The binder covers a mixed surface of loops, short helical stretches and strands on triacylglycerol lipase from the Fusarium fujikuroi species complex. Oily and aromatic side chains lie exposed there, with polar and charged groups around them.

The target's sequence: MANTATKPWILAISLDHKPFLDDMFEPLMAKIRRRADFLRVEDADSAKHWLSRATPEAILITDEGLTEDQNSHVWHAVLRYVRGGGTAVVMGCFSNFVLPLSIKPFFAQAGLEWCSASYTGETFVLNDAAVDSCSAAKMVPEYSTKAQFLNNVALGDAWYVTDEESNVLSPINARAGESAVAFASVGDGKLGYIGDVNAEHGSNVAVLAMCGLL

The starting design, a helical minibinder of 94 residues: MSKEQKIKLLRKMLKDYKAAGKPKKLIIQLTLAFLENNYPFFLDIKEDLDEETVDEVKAVVEDYAENEDELTEDEIEEAVEEVIDILVDWYENN

In silico complex, binder last:
């Protein structure tokens, strides 16, 4: 009865909401709405309200607003939720609009060493070592996009890696420590990052997988 | 992104930042992209442009960077509007 009466619930935190987000990410949003109830909050008080009241299946952080000093208390609340076993995914407009120098201190608050790397177009190859076999079977094995890469991503946290040495020979020579699709343990929960700036299908599938909606 | 979507985004960014009272944030983002090859959204815009248009935008953001302590918020808004107009005009004609 409880399982049939409850649909998973997704909270989107959009503290610097971009009006074009919904148009740009419409394919992803449609898939989320088919699988989950969806609520977006666009101010700090609403975000704190819902974080204290209920436990979403996952949180989407859709823009750079949480990197701003006036919103640090909301970021701390999200991190408490994640450390307590929740999942949050940094996605959407974050990579387009975050100041690169803000990336390191933002993730340092989560206990991660992630920092900005290059902003570039690359071919992403799925890293089976980082993704469970069930999720990996449903994900896009290879796709290309332009992305804001992170550095200092442990190989076990990098869901996609790049093949920079040879497209002819092997994908195993990916750059160490760099990824634009990362999912790491933080306390008892998980924190994800999607650096894609183009809302590519492969990235949207990764968001769904991180949120347990795939 | 199509050029029509980029025009919409540029106009919306200007409107949103003016309403929030953040024209200085937008000029800093433009400065990062055009002078320091940083900030992805505006780097993508810069990559679309011809050299003459890049130089026109650079002139405005360089003036901001050289005089920022002396500029009023109204003057910063005018600089941001000038840059956005340059970019929108380029997309509308190319």

Every structure and outcome here is computed rather than measured by experiment. Each round makes one or more swaps in the binder and compares the result with the incumbent, the best design up to that point.

Is binding predicted to get worse or better with D44Y? Far worse. In the binder's third helix, D44 lies against the target's Y119, hydrogen-bonds to it and forms a salt bridge with the target's K146. Tyrosine brings bulk and no charge, which probably spoils that arrangement, and the variant cannot be placed reliably on the target.

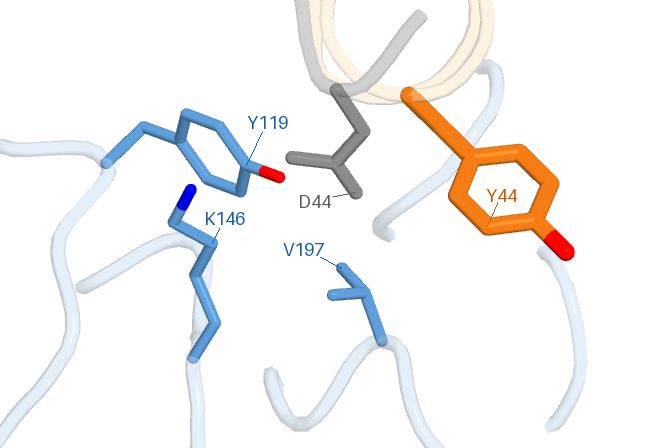
D44Y beside the target's Y119, K146 and V197, with the old side chain in gray, the new one in orange and target residues in blue. Here and below, any dashes link polar atoms that lie close in one sampled model; the text goes by what most predictions agree on, which may be fewer bonds.

Does the Y39N/P40L variant hold on more tightly? Seemingly not; its predicted grip loosens. The binder's loop residue Y39 rests on the target's F97 and L99 and hydrogen-bonds to the F97 backbone, while P40, opening the third helix, sits against the target's N96 and Y119. The variant has no dependable placement. Losing the aromatic ring could be responsible, but so could crowding by leucine.

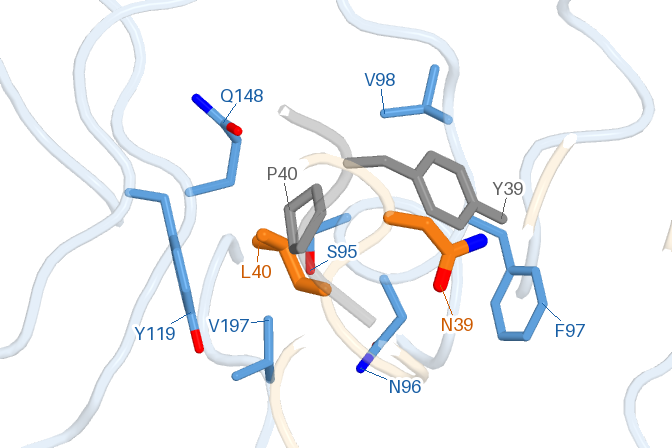
Y39N/P40L, with target residues including N96, F97 and Y119.

Does Q29Y compromise recognition of the target? Yes, the prediction is that it does. Q29, in the binder's second helix, only grazes the target's F97 and L99. An aromatic ring might seem a natural partner for them, yet the modelled binding mode becomes uncertain. Perhaps there is too little room.

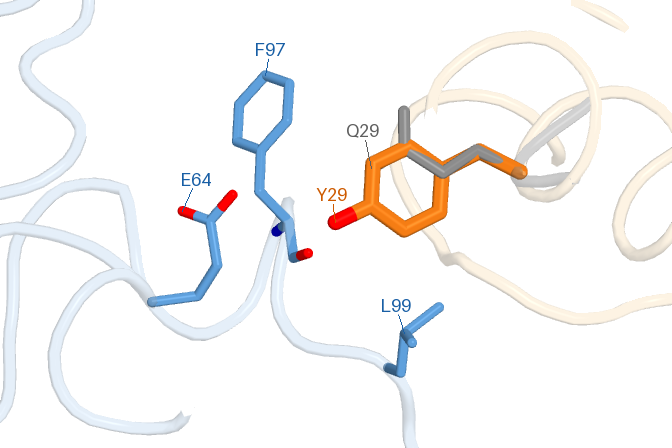
Q29Y laid onto the earlier design's pose, near the target's E64, F97 and L99.

Would you say P40N raises binding? In the model, it does. Asparagine keeps proline's contacts with the target's N96 and Y119 and adds hydrogen bonds to Q148 and the S95 backbone. The binder's main chain here also hydrogen-bonds to that of N96. Proline has no hydrogen to donate from either backbone or side chain, so asparagine plausibly satisfies polar groups that proline could not. P40N enters the incumbent.

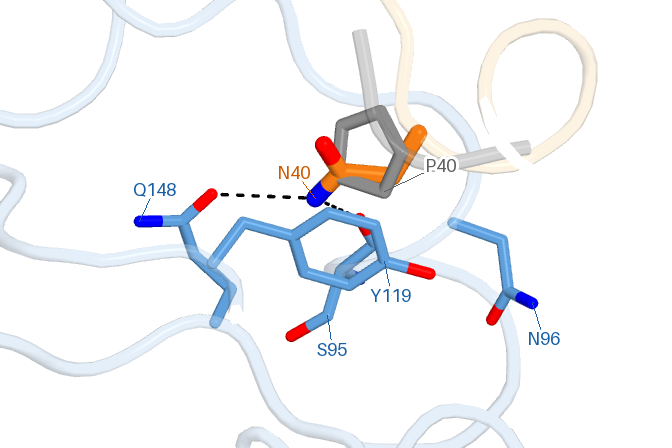
P40N among the target's S95, N96, Y119 and Q148.

Could N40V give the binder a tighter hold? No, a looser one is predicted. Valine still touches the target's N96 and Y119, and the binder's Y39 picks up the target's V98, but the hydrogen bonds from position 40 disappear. Filling this spot is evidently less useful than pairing with its polar groups, and N40 stays.

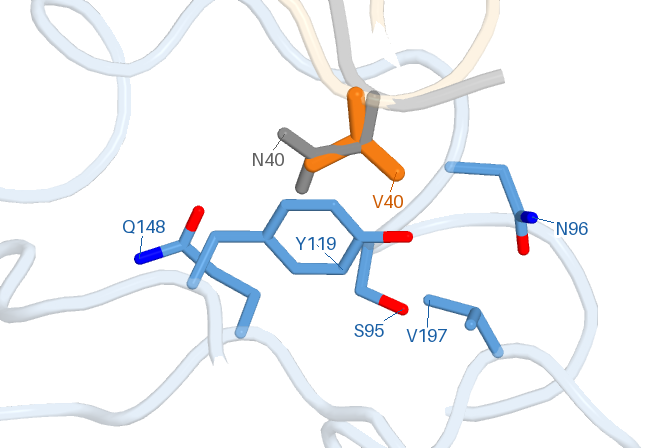
N40V, with the target's S95, N96, Y119, Q148 and V197.

Is the computed effect of L9N on affinity positive, negative or null? Positive. Like leucine, asparagine at this first-helix position touches the target's F20. The gains come nearby: the binder's K12 also reaches F20, and its M1 meets the target's M24 and makes a backbone hydrogen bond to N198. The smaller side chain may let this end of the binder settle differently. The swap is kept.

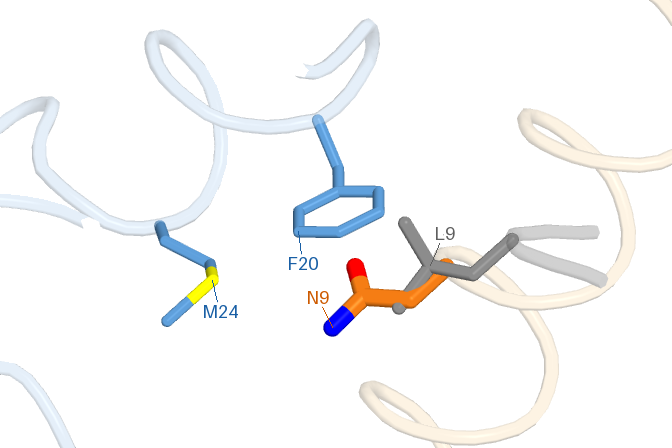
L9N next to the target's F20 and M24.

What about F42E: is binding expected to get worse or better? Much worse, and the complex no longer takes a trustworthy shape. F42, in the binder's third helix, has no lasting contact with the target, so lost contacts cannot explain this. The ring may support the binder's own fold, a job a charged glutamate would do poorly.

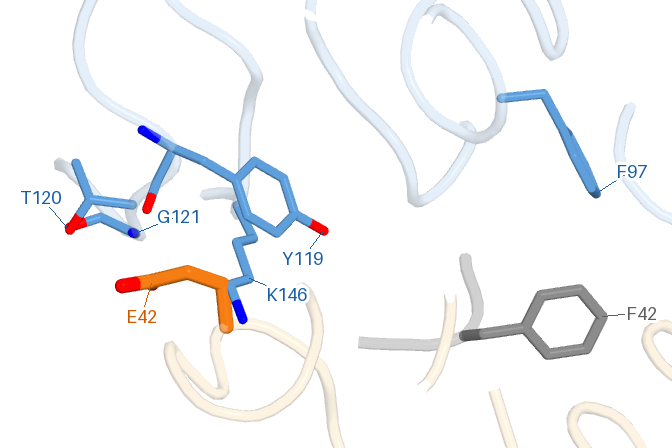
F42E overlaid on the earlier design's pose, with target residues including F97, Y119 and K146.

Does the D44S variant grip the target more tightly? Seemingly not; its predicted grip loosens greatly, leaving no reliable placement. Serine is small and can hydrogen-bond, but it cannot form a salt bridge with the target's K146 and may fall short of Y119. Since both a large and a small neutral residue fare badly, aspartate's charge and reach are probably what count.

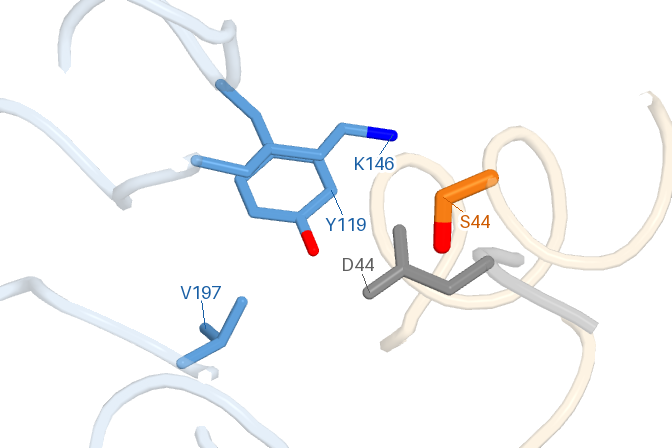
D44S superposed on the earlier design's pose, near the target's Y119, K146 and V197.

Does K12A harm recognition? No, predicted recognition improves. In the first helix, K12 lies along the target's P19 and F20 and forms a salt bridge with D23; alanine keeps only P19. However, the binder's Q5 now hydrogen-bonds to D23 and touches the target's M24, while its L43 eases away from Y119. A short, helix-favoring residue may let the helix sit better, outweighing the lost charge pair. K12A is carried forward.

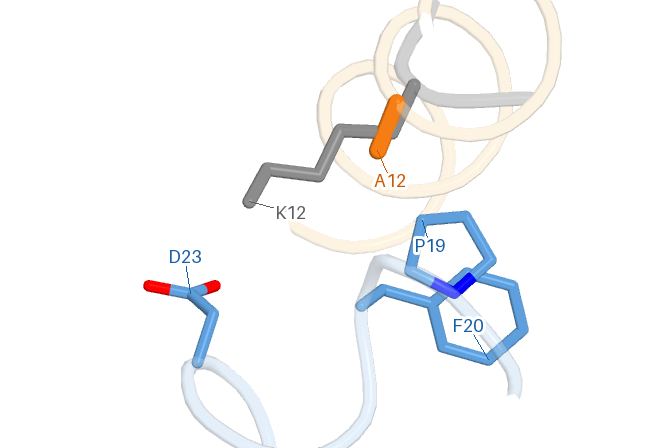
K12A facing the target's P19, F20 and D23.

Can you say whether L43S raises binding? It doesn't; predicted binding is about flat. L43, in the third helix, now just brushes the target's Y119, and serine makes no consistent contact. The target's F20 gains the binder's A12 as a neighbor and loses its F41. Position 43 appears to contribute little, and the incumbent keeps its leucine.

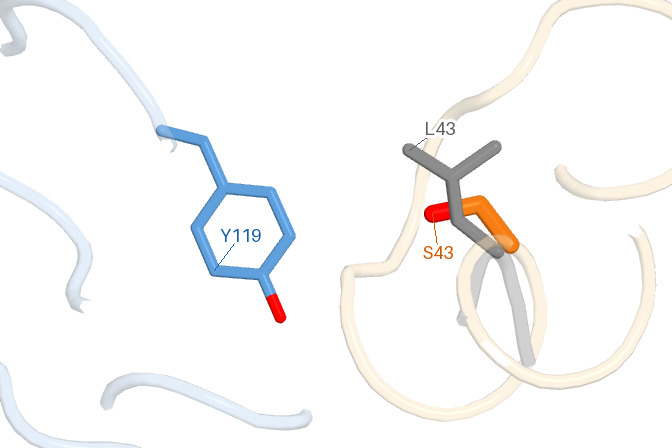
L43S near the target's Y119.

Could N40K/F41G tighten the hold? No, the modelled hold is far looser, with no credible binding mode. Lysine replaces the asparagine bonded to the target's S95, N96 and Q148. Glycine removes a third-helix ring that contacts the target's F20, N96 and F97, and may also unsettle that helix. Either swap could do the damage.

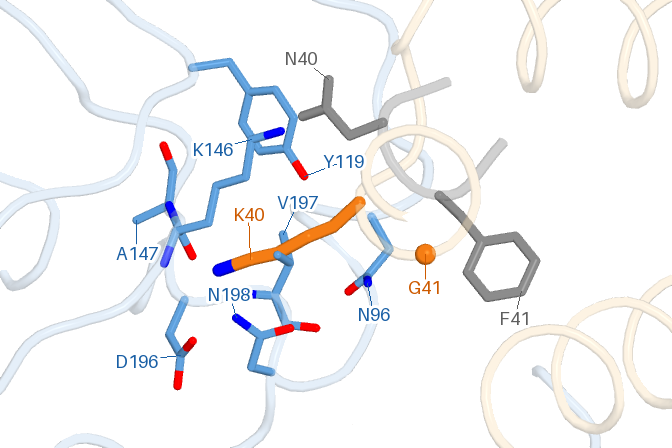
N40K/F41G laid onto the earlier design's pose, with target residues including N96, Y119 and K146.

Is the predicted effect of N9L on affinity positive, negative or null? Strongly negative. In the incumbent, N9 touches the target's F20 and M24, whereas the restored leucine meets only F20. The binder's Q5 also loses D23 and M24, and its M13 loses F20. Leucine looks well matched to these oily neighbors, but its bulk may keep the first helix from seating. N9 remains.

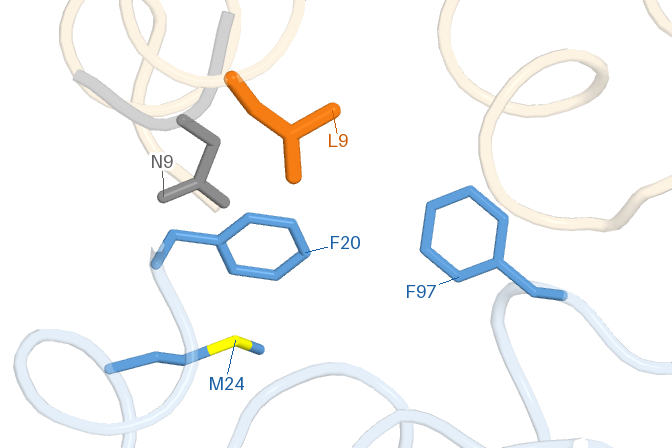
N9L, with the target's F20, M24 and F97.

Do you expect worse or better binding from Y17H/N38Q? Better, according to the prediction. Neither tyrosine nor histidine at first-helix position 17 keeps contact with the target. In the binder's loop, N38 only skims the target's L99 and P100, whereas the longer glutamine settles against L99. That extra reach is a plausible cause, though an indirect effect of H17 cannot be excluded. Both swaps join the incumbent.

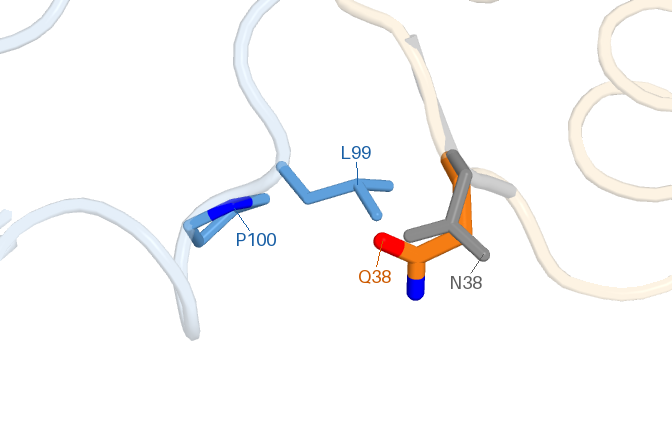
The N38Q swap beside the target's L99 and P100.

Does the Q38G variant cling more tightly? Seemingly not; its computed grip slackens. Glycine has no side chain to lay against the target's L99, and it probably makes the loop floppier too. This supports a role for Q38, without settling how the previous gain was shared.

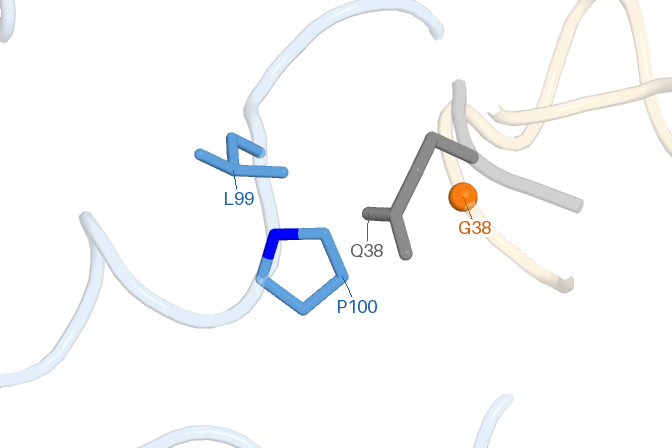
Q38G, with the target's L99 and P100.

Does A12I/K25S compromise recognition? Yes, predicted recognition suffers. Isoleucine touches the target's P19 and F20, as alanine does in the incumbent, and the binder's K8 comes against D23. In the second helix, serine gives up K25's salt bridges to the target's D16 and E68. Losing those charge pairs is a likely cost, but the bulkier residue at 12 may contribute.

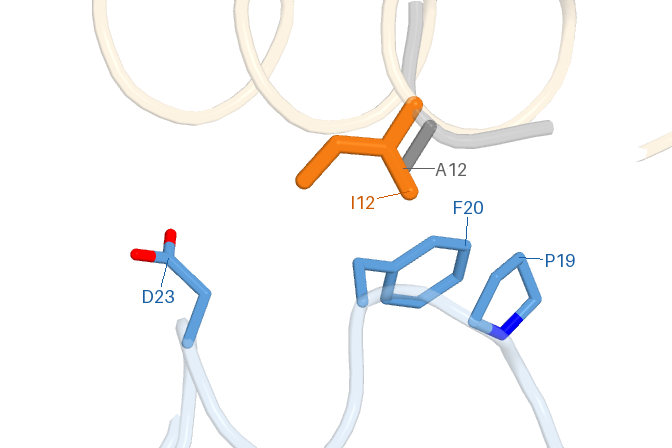
The A12I swap near the target's P19, F20 and D23.

Tell me, does Q5Y raise binding? It doesn't; it lowers it in the model. Q5, early in the first helix, hydrogen-bonds to the target's D23 and touches M24. Tyrosine spreads across F20, D23 and M24 and bonds to the D23 backbone, and the binder's M1 reaches F20 too. Yet the binder's M13 leaves F20, its D16 leaves P19, and its N40 loses the main-chain bond to N96. The ring seems to win local contact by disturbing the wider fit.

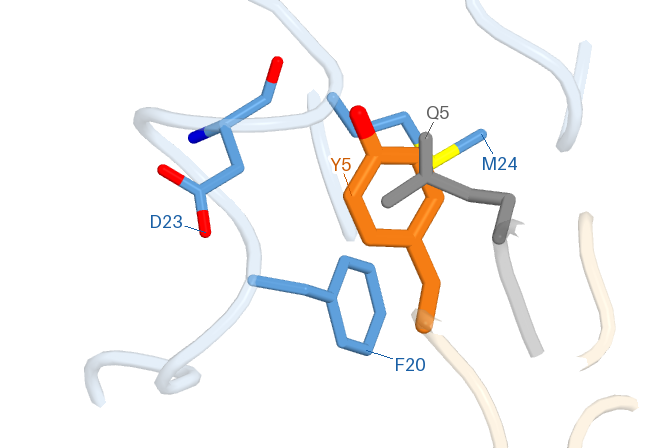
Q5Y against the target's F20, D23 and M24.

Might F41Y give a tighter hold? No, the predicted hold is looser. Tyrosine keeps phenylalanine's contacts with the target's F20, N96 and F97, including the main-chain hydrogen bond to N96, so local contacts do not explain the decline. Farther off, the binder's M1 lets go of the target's M24 and N198. The added hydroxyl may sit awkwardly among the rings and nudge the binder.

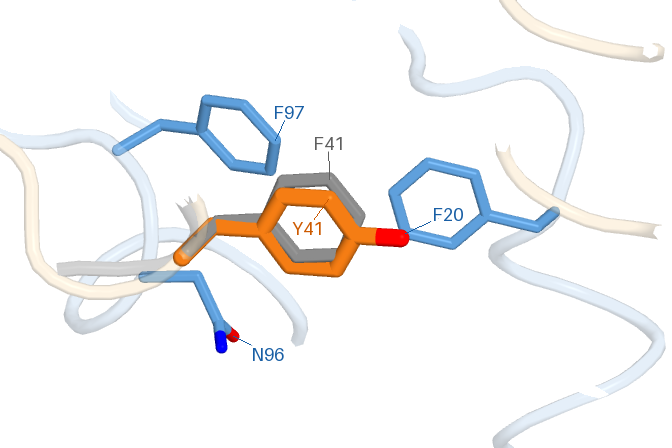
F41Y among the target's F20, N96 and F97.

Is the expected effect of Y39F/N40K on affinity positive, negative or null? Negative, by a large margin. The binder shifts on the target, and phenylalanine only brushes the F97 and L99 that tyrosine rested on. Lysine retains the target's Y119 and Q148 but loses S95 and N96. The binder's F41 also loses its side-chain contact with N96, and its K8 loses a salt bridge to D23. Lysine may be too long for the site, though the missing hydroxyl at 39 could matter as well.

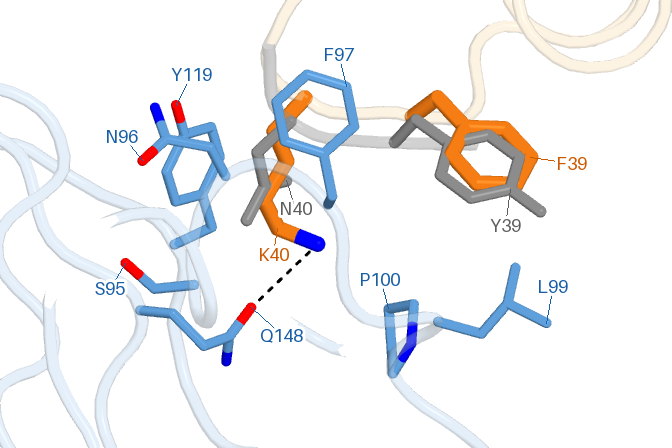
Y39F/N40K, with target residues including S95, N96, F97, L99, Y119 and Q148.

The best design overall carries L9N/K12A/Y17H/N38Q/P40N. It is predicted to bind far better than the start, and its interface is modelled with confidence.

Its sequence: MSKEQKIKNLRAMLKDHKAAGKPKKLIIQLTLAFLENQYNFFLDIKEDLDEETVDEVKAVVEDYAENEDELTEDEIEEAVEEVIDILVDWYENN

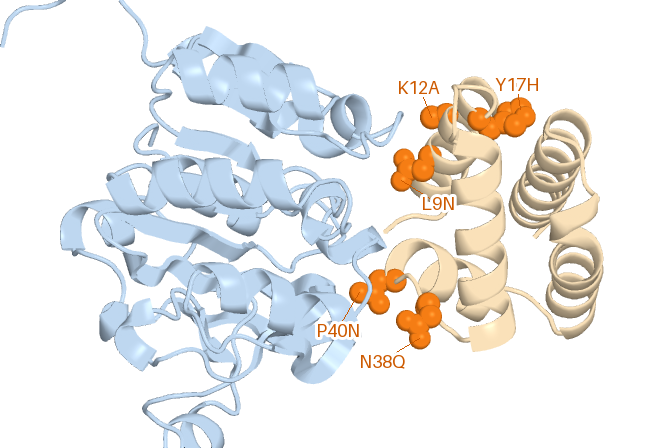
The whole final complex, with the target in pale blue, the binder in pale orange and side chains that differ from the start as orange spheres.

So what does this target want from a binder? Around the start of the binder's third helix, the predictions favor precise polar partners: asparagine at 40 for the target's S95, N96 and Q148, and aspartate at 44 for its Y119 and K146, with the binder's E47 also pairing with K146. They favor phenylalanine at 41 against the target's F20 and F97. The best design covers the target's F97 and L99 with its own Q29, Q38 and Y39, and meets the acidic D16 and E68 with its K25.

Along the first helix, the predictions favor modest side chains over the target's P19, F20 and M24: asparagine at 9, alanine at 12, and glutamine at 5, which joins the binder's K8 in engaging the target's D23. Position 43 tolerates serine. The computed results argue against tyrosine at 5, 29, 41 or 44, leucine at 9, glycine at 38, giving up the hydrogen bonds at 40 or the charge at 44, and putting an acid in place of F42, even though that ring makes no lasting contact with the target.